Binding an AcrR family regulator with a small helical protein

A surface that mixes greasy side chains, acidic groups and exposed backbone poses a chemical problem: a binder must cover the nonpolar parts while replacing the water it strips from the polar ones. Here that surface belongs to an AcrR family transcriptional regulator from Actinomycetes, and the binder is an 88-residue minibinder. Every structure and every verdict on binding below is computed, not measured.

Target sequence: MTERLSSREIARRAVRRQIETVAMELFLESGFDAVTIDRIAAEAGVSQRTFFRYFPTKEDVVVGDPMEFGTILRDLLEARPAGEPAAEAVRRALEGFAQLVEQNPAAPGISKVMFTIGTPGLRAKHIEKNTVWQELLLPDVLRRFGDVRDAELVARALIASGLAVFETALAYWAAHGGDLGDLLARAFEGQRLT

Starting binder: MKKYAKFLMKALNEGQIKSAPHIRDILKDIRNNLDWYDDVTEEDIEAFRDFLDELKKKHPDIFEDDDNGVSDLYSDVMDILDELEEDQ

Predicted complex (target, then binder):
């Protein structure tokens, strides 16, 4: 970061992190399903209203707000050159997203991803996130196909497969560590061989 | 915090933490959490020390390799735990 954060932004990040830390301790102690937002808020020293300012749902504490990260990914895709082929644009956007998320101290660390993968109830929320992201990416990807036959079908297939590669790289990273952006790039390269 | 350390201990004992890149990422994660958490207890510190001791015990070759950065990160986390313990 080349710019210094305002005092308000520093305080907001501290409150968000406190809520996340408290919630994770409770999830690990009592199981994800047994922990209520009331309990998280009380332990974190915040009101329920304050909790909802940062996290729309309990699951978002671990998985993240699908719209927040989805709009970042959409913006990365929209920043790609207009004439770039759709497959390349999607791949590069996802690679850039992985690097940006890895560099963000507020982004989930490897332990949260390990926990998410091991918790079946959180997988369902992860799938819901994928649906939101696919809809956010569709307009730009569709534009790149133009008047190609079956453009919407092909665009949706491309987006879905790209996100599947990303999820695979994320799971591999949770299991083996390393550089998520590099793992994603290697996963895409491997697909081209088949 | 101690539940976080125990989660990591369970993952280690189940053979899920095996490689230098994975260990590096986990150590960075611990460092980041310890830097931001205000109410670290003696029980929390002990739980992290237990995990770190077992991690090193299970992966001596990784910790002996000077080129993977694991020993440096391990030392950083241990220094933070030492400082937190002094504040108790």
């Amino acid at each position: 970061m080349t710019e210094r954060l305002s005092s308000r932004e520093i305080a907001r990040r501290a409150v968000r992190r406190q809520i996340e830390t408290v919630a994770m301790e409770l999830f690990l102690e009592s199981g994800f399903d047994a922990v209520t937002i009331d309990r998280i808020a009380a332990e974190a020293g915040v009101s329920q209203r304050t909790f909802f300012r940062y996290f729309p749902t309990k699951e978002d504490v671990v998985v993240g707000d699908p719209m927040e990260f989805g709009t970042i990914l959409r913006d990365l895709l929209e920043a790609r050159p207009a004439g770039e082929p759709a497959a390349e644009a999607v791949r590069r956007a996802l690679e850039g997203f992985a690097q940006l998320v890895e560099q963000n101290p507020a982004a989930p660390g490897i332990s949260k991803v390990m926990f998410t993968i091991g918790t079946p109830g959180l997988r369902a929320k992860h799938i819901e996130k994928n649906t939101v992201w696919q809809e956010l990416l569709l307009p730009d990807v569709l534009r790149r196909f133009g008047d190609v036959r079956d453009a919407e079908l092909v665009a949706r297939a491309l987006i879905a497969s790209g996100l599947a590669v990303f999820e695979t790289a994320l799971a591999y990273w949770a299991a083996h560590g390393g550089d998520l952006g590099d793992l994603l790039a290697r996963a895409f390269e491997g697909q081209r061989l088949t | 915090m101690k539940k976080y350390a125990k989660f990591l201990m369970k993952a280690l004992n189940e053979g899920q933490i095996k490689s230098a890149p994975h260990i590096r990422d986990i150590l960075k994660d611990i460092r980041n959490n310890l830097d931001w958490y205000d109410d670290v207890t003696e029980e929390d510190i002990e739980a992290f020390r237990d995990f770190l001791d077992e991690l090193k015990k299970k992966h001596p070759d990784i910790f002996e390799d000077d080129d993977n950065g694991v020993s440096d990160l391990y030392s950083d986390v241990m220094d933070i735990l030492d400082e937190l313990e002094e504040d108790q």

The binder meets the target mainly through its first two helices. Edits always change the binder, and each variant is compared with the parent, the best design up to that point.

Binder Lys3, in the first helix, lies against target Glu25, Leu28 and Glu29. True or false: p.Lys3Gly is predicted to impair recognition?

Result: False; predicted recognition improves, and this becomes the parent. Gly3 hydrogen-bonds through its backbone to target Glu25. Binder Lys6 gains a salt bridge to target Glu29, and binder His22 and Trp36 reach target Met114 and Pro105, respectively, although binder Tyr4 loses its hydrogen bond to target Ser111. Removing the side chain may let the helix settle closer.

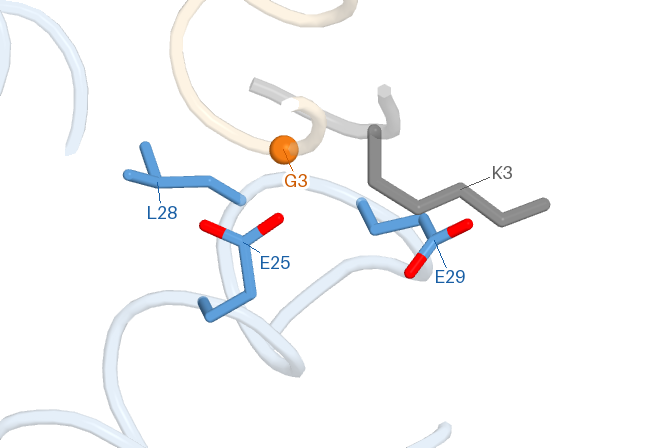
The p.Lys3Gly site beside target Glu25, Leu28 and Glu29, with the old side chain gray, the new one orange and target residues blue. The close-ups each come from a single predicted structure, whose polar contacts are dashed; the discussion ignores those that don't recur across predictions.

Binder Asp29, in the second helix, touches target Gly109 and Ile110 and hydrogen-bonds to both backbone and side chain of target Ser111. Does p.Asp29Ala compromise predicted binding?

Result: Yes, severely. No reliable bound arrangement emerges, probably because a methyl group cannot replace those hydrogen bonds.

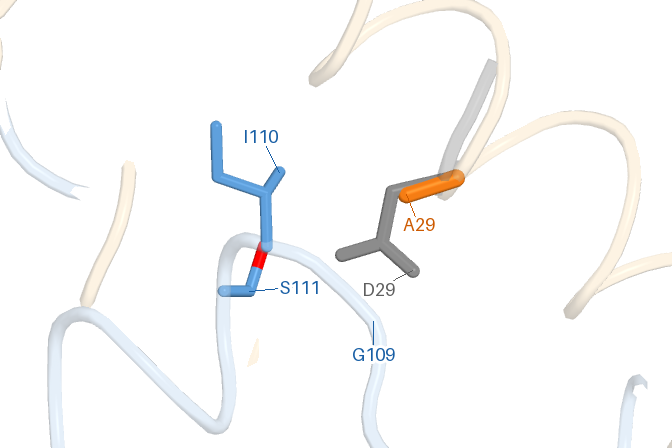
The p.Asp29Ala variant laid onto the parent's pose, near target Gly109, Ile110 and Ser111.

Binder Trp36, in the second helix, rests on target Pro105 and makes a backbone hydrogen bond with target Arg17. In brief, what is the expected effect of p.Trp36Glu?

Result: Essentially none is expected, and the parent stays. Glu36 only grazes the proline, suggesting that the tryptophan's contacts contribute little.

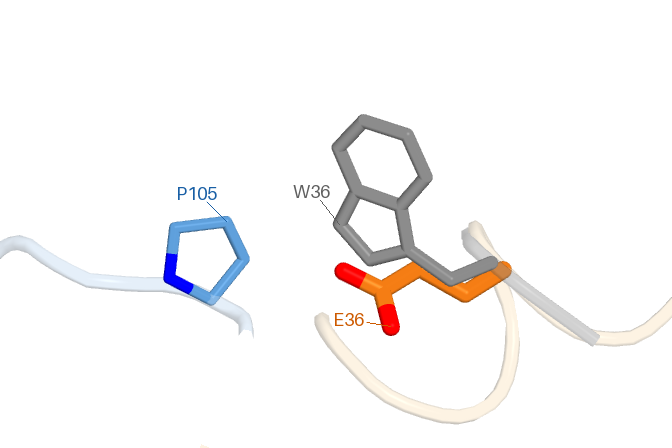
The p.Trp36Glu site with target Pro105.

Binder Phe7, in the first helix, nestles against target Leu28, Ser111, Met114 and Phe115. Would dropping p.Phe7Val mean missing a better binder?

Result: No; predicted binding declines sharply, and the model cannot place the binder with confidence. Valine is probably too short to cover this largely nonpolar patch.

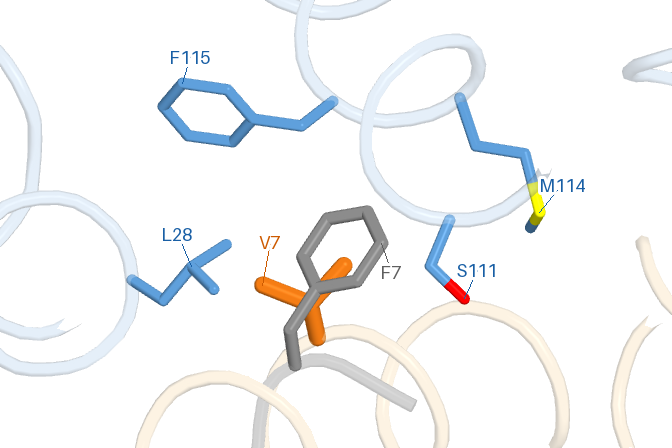
The p.Phe7Val site with target Leu28, Ser111, Met114 and Phe115.

With Phe7 still on that patch in the parent, how does p.Phe7Leu compare?

Result: It is predicted to bind more weakly. Leu7 keeps target Leu28, Ser111 and Phe115 but misses Met114. The binder's Lys6 salt bridge also goes, as do the contacts of binder His22 with target Met114 and binder Asp25 with target Ile110. Leucine seems to replace the ring only partly.

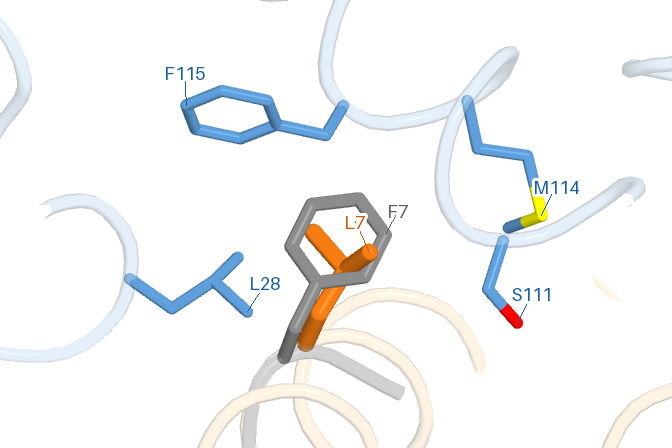
The p.Phe7Leu site with target Leu28, Ser111, Met114 and Phe115.

Return to binder Asp29, hydrogen-bonded to target Ser111. How does p.Asp29Ser affect computed affinity?

Result: Computed affinity falls steeply, with no dependable docking. A short, neutral hydroxyl apparently cannot stand in for the carboxylate.

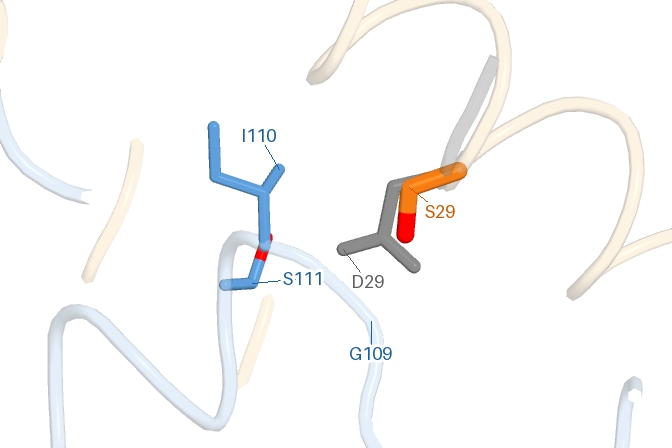
The p.Asp29Ser variant laid onto the parent's pose, near target Gly109, Ile110 and Ser111.

Binder Trp36 still contacts target Pro105 and Arg17. True or false: p.Trp36Phe is predicted to impair recognition?

Result: False; predicted recognition stays steady, and the parent is kept. Phe36 makes no lasting target contact. With both an acid and a smaller ring tolerated, this position looks peripheral.

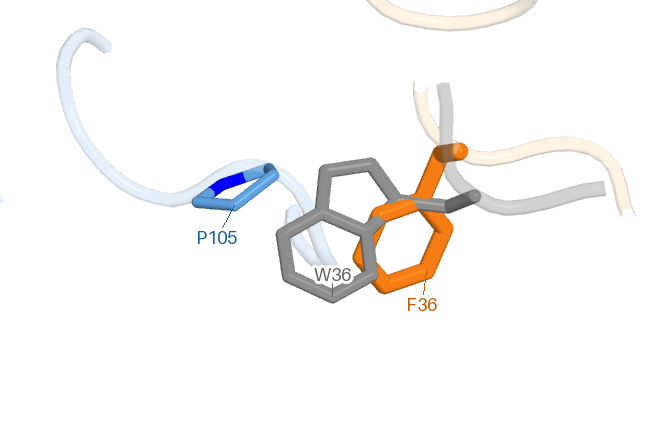
The p.Trp36Phe site with target Pro105.

Binder Met1, just ahead of the first helix, makes a backbone hydrogen bond with target Glu25. Does p.Met1Trp compromise predicted binding?

Result: Yes, it does. The hydrogen bond survives, while binder Tyr37 loses touch with target Thr21. A bulky terminal ring may disturb the fit, but the contacts offer no firm explanation.

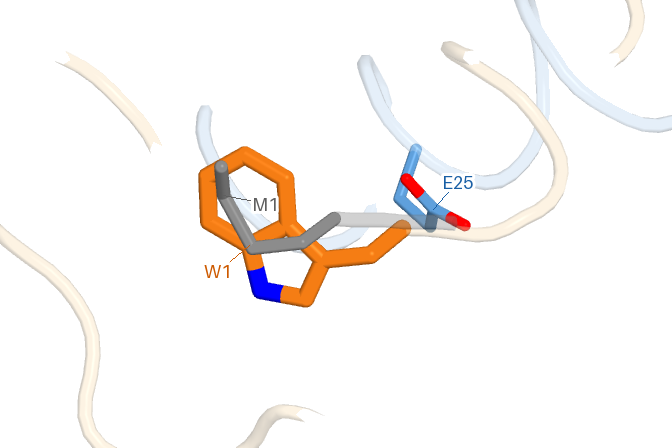
The p.Met1Trp site with target Glu25.

Binder Asp25, in the second helix, leans on target Ile110 and hydrogen-bonds to target Trp173 and the backbone of target Gly178. What is the expected effect of p.Asp25Ser?

Result: It is expected to enhance binding, and it becomes the parent. Ser25 keeps the Ile110 and Gly178 contacts but not the Trp173 bond. Binder Trp36 gains target Ala106, while binder Ser19 and Tyr37 lose target His176 and Thr21, respectively. A small neutral group may be easier to bury beside isoleucine than a charge.

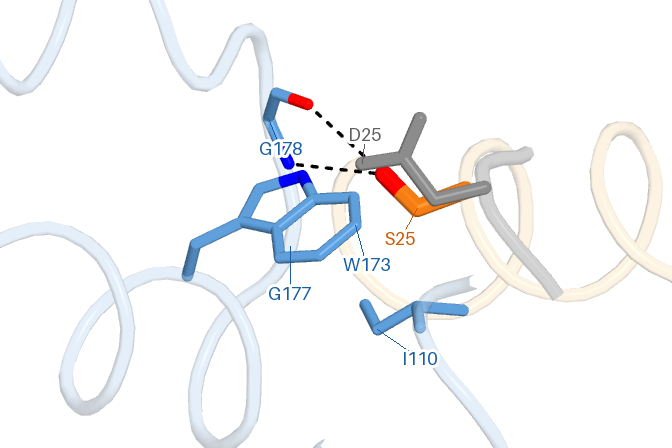
The p.Asp25Ser site with target Ile110, Trp173, Gly177 and Gly178.

In this parent, binder Phe7 covers target Leu28, Met114 and Phe115. Would skipping p.Phe7Ile mean missing a better binder?

Result: No; predicted binding drops heavily, leaving no trustworthy complex. Like valine, isoleucine branches next to the backbone, which may suit both the helix and the patch less well than leucine's shape.

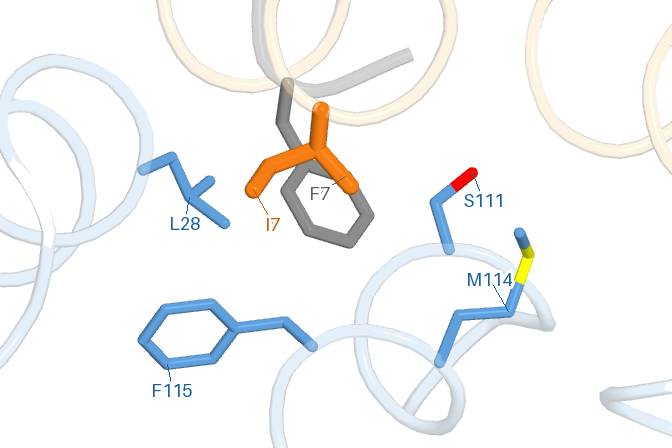
The p.Phe7Ile site with target Leu28, Ser111, Met114 and Phe115.

Starting from the same Phe7 contacts, how does p.Phe7Trp compare with the parent?

Result: It is predicted to bind more weakly. Trp7 keeps all those partners and adds target Ser111, but binder Lys6 leaves target Glu29. The larger ring may nudge the helix out of position, so aromatic character alone seems insufficient.

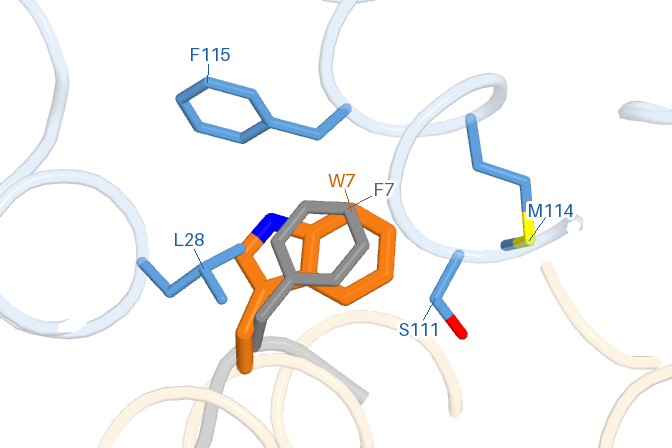
The p.Phe7Trp site with target Leu28, Ser111, Met114 and Phe115.

Binder Asp35, in the second helix, has no consistent contact with the target. How does p.Asp35Leu affect computed affinity?

Result: Computed affinity increases, and this becomes the parent. Leu35 also stays clear of the target, so contacts do not explain the gain. Leucine's greater preference for helices, or the removal of a negative charge, might contribute.

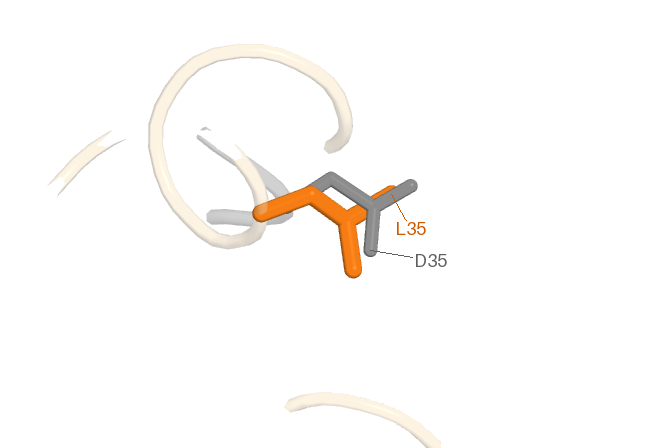
The p.Asp35Leu site, with no target residue close enough to be drawn.

Binder Pro21, early in the second helix, just brushes target His176, Gly177 and Gly178. True or false: p.Pro21Ala is predicted to impair recognition?

Result: False; predicted recognition is about the same, and the parent stays. Ala21 brushes the same residues, so proline's rigid ring appears dispensable.

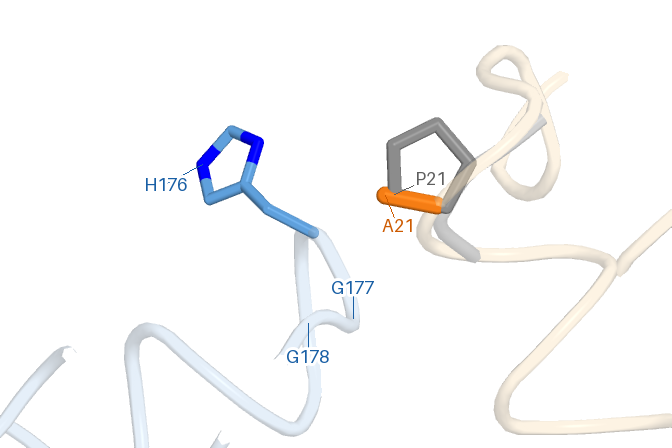
The p.Pro21Ala site with target His176, Gly177 and Gly178.

Binder Asp29 still touches target Gly109 and Ile110 and bonds to target Ser111. Does p.Asp29Thr compromise predicted binding?

Result: Yes, badly; the bound position becomes uncertain. Target Ser111 lies near the start of a helix, where free backbone NH groups welcome a negative charge. That could explain why alanine, serine and threonine all fall so far short.

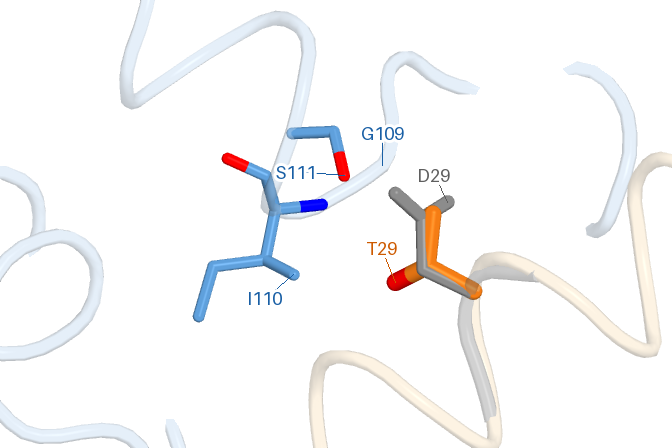
The p.Asp29Thr variant laid onto the parent's pose, near target Gly109, Ile110 and Ser111.

In the binder's first helix, Tyr4 lies against target Leu28, Ser111 and Lys112, while Lys10 has no regular target partner. What is the expected effect of p.Tyr4Ile and p.Lys10Arg together?

Result: The pair is expected to enhance binding, and both pass into the parent. Ile4 only skims the tyrosine's former partners, Arg10 hydrogen-bonds to the backbone of target Leu28 and Glu29, and binder Leu8 now meets target Ser111. Arginine suits exposed carbonyls, and isoleucine may relieve crowding, but neither edit is tested alone, so neither can claim the gain.

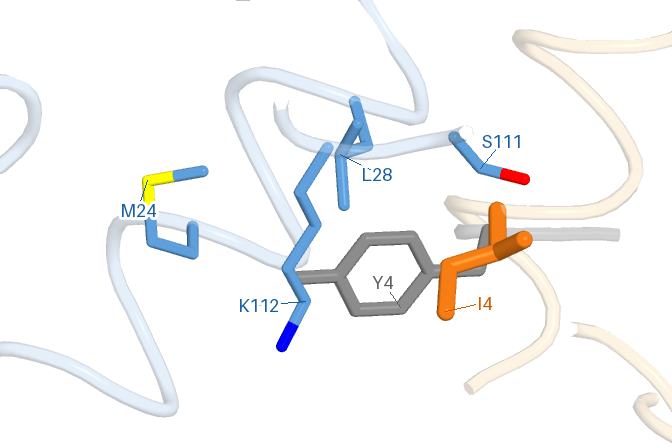
The p.Tyr4Ile site with target Met24, Leu28, Ser111 and Lys112.

Binder Leu8, in the first helix, now rests on target Ser111. Would leaving out p.Leu8Tyr mean missing a better binder?

Result: No; predicted binding declines. Tyr8 keeps the contact and adds a hydrogen bond to the Ser111 backbone, while binder Phe7 and Trp36 gain target Ser111 and Ala106, respectively. However, binder Ser25, Ile26 and Asp29 lose their packing against target Ile110, Met114 and Gly109, in that order. The ring may wedge the second helix away.

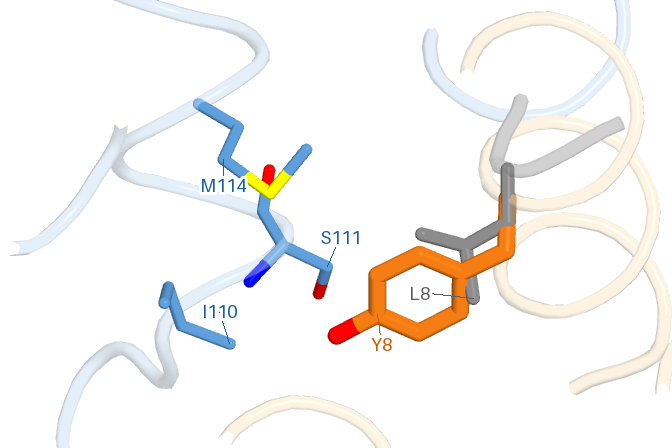
The p.Leu8Tyr site with target Ile110, Ser111 and Met114.

Binder Ala11, in the first helix, only just reaches target Met114. How does p.Ala11Gln compare with the parent?

Result: It is predicted to bind about as well, and is not carried forward. Gln11 settles against Met114 and binder Lys6 forms a salt bridge with target Glu29. Burying part of a polar side chain may offset these additions.

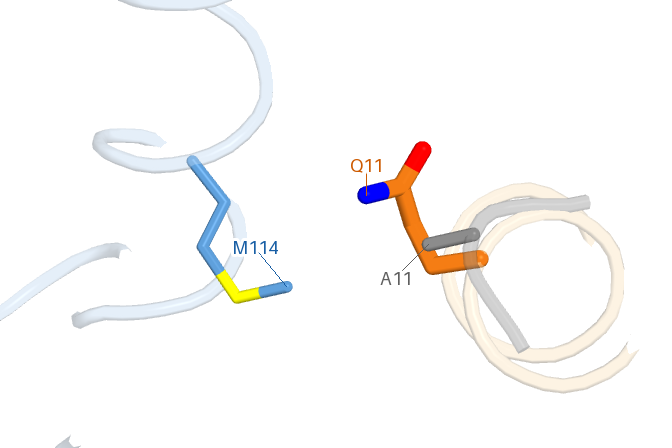
The p.Ala11Gln site with target Met114.

Binder Met1 retains its backbone hydrogen bond to target Glu25. How does p.Met1Phe affect computed affinity?

Result: Computed affinity decreases. The bond persists, and the contacts reveal no cause, although tryptophan here also falls behind methionine.

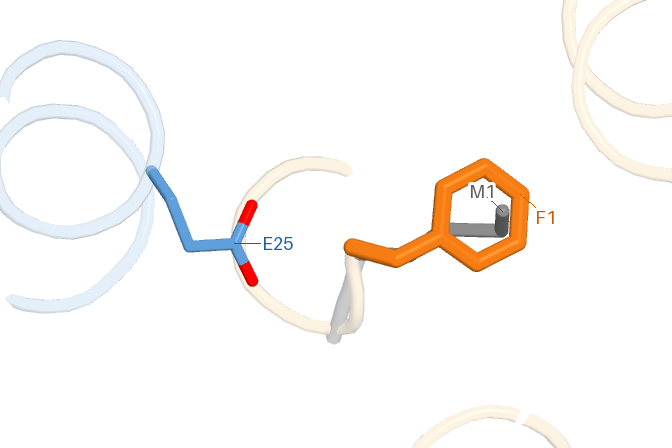
The p.Met1Phe site with target Glu25.

The best design overall carries p.Lys3Gly, p.Tyr4Ile, p.Lys10Arg, p.Asp25Ser and p.Asp35Leu. It is predicted to bind far better than the starting design, with a confidently modelled interface.

Final binder: MKGIAKFLMRALNEGQIKSAPHIRSILKDIRNNLLWYDDVTEEDIEAFRDFLDELKKKHPDIFEDDDNGVSDLYSDVMDILDELEEDQ

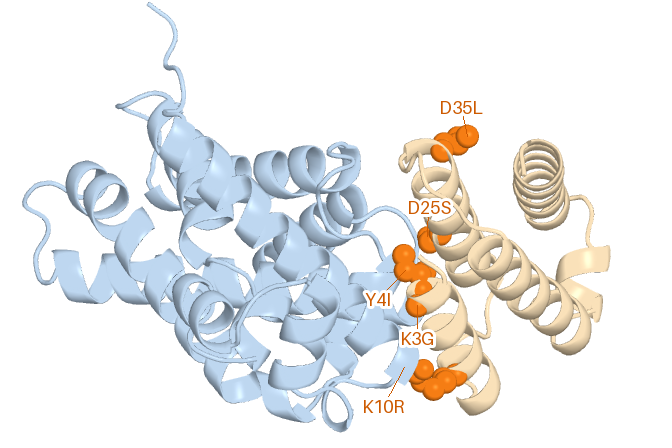
The whole final complex, with the target pale blue, the binder pale orange and side chains that differ from the start shown as orange spheres.

The predictions favor a binder built around two demanding positions. Binder position 7 calls for phenylalanine on target Leu28, Met114 and Phe115: leucine and tryptophan do worse, and valine and isoleucine far worse. Position 29 calls for aspartate at target Ser111, where the small neutral replacements tried all cost a great deal. Binder His22 also hydrogen-bonds to the backbone of target Ala174, Ala175 and His176, and binder Ile26 meets target Met114, though neither is tested.

Around these, the predictions favor glycine at binder position 3 beside target Glu25, serine at 25 between target Ile110 and Gly178, isoleucine at 4 together with arginine at 10, and leucine at 35, away from the interface. Positions 11, 21 and 36 tolerate the changes tried. Bulky rings at position 1 and tyrosine at 8 are best avoided, as is any new contact that comes at the expense of the existing fit.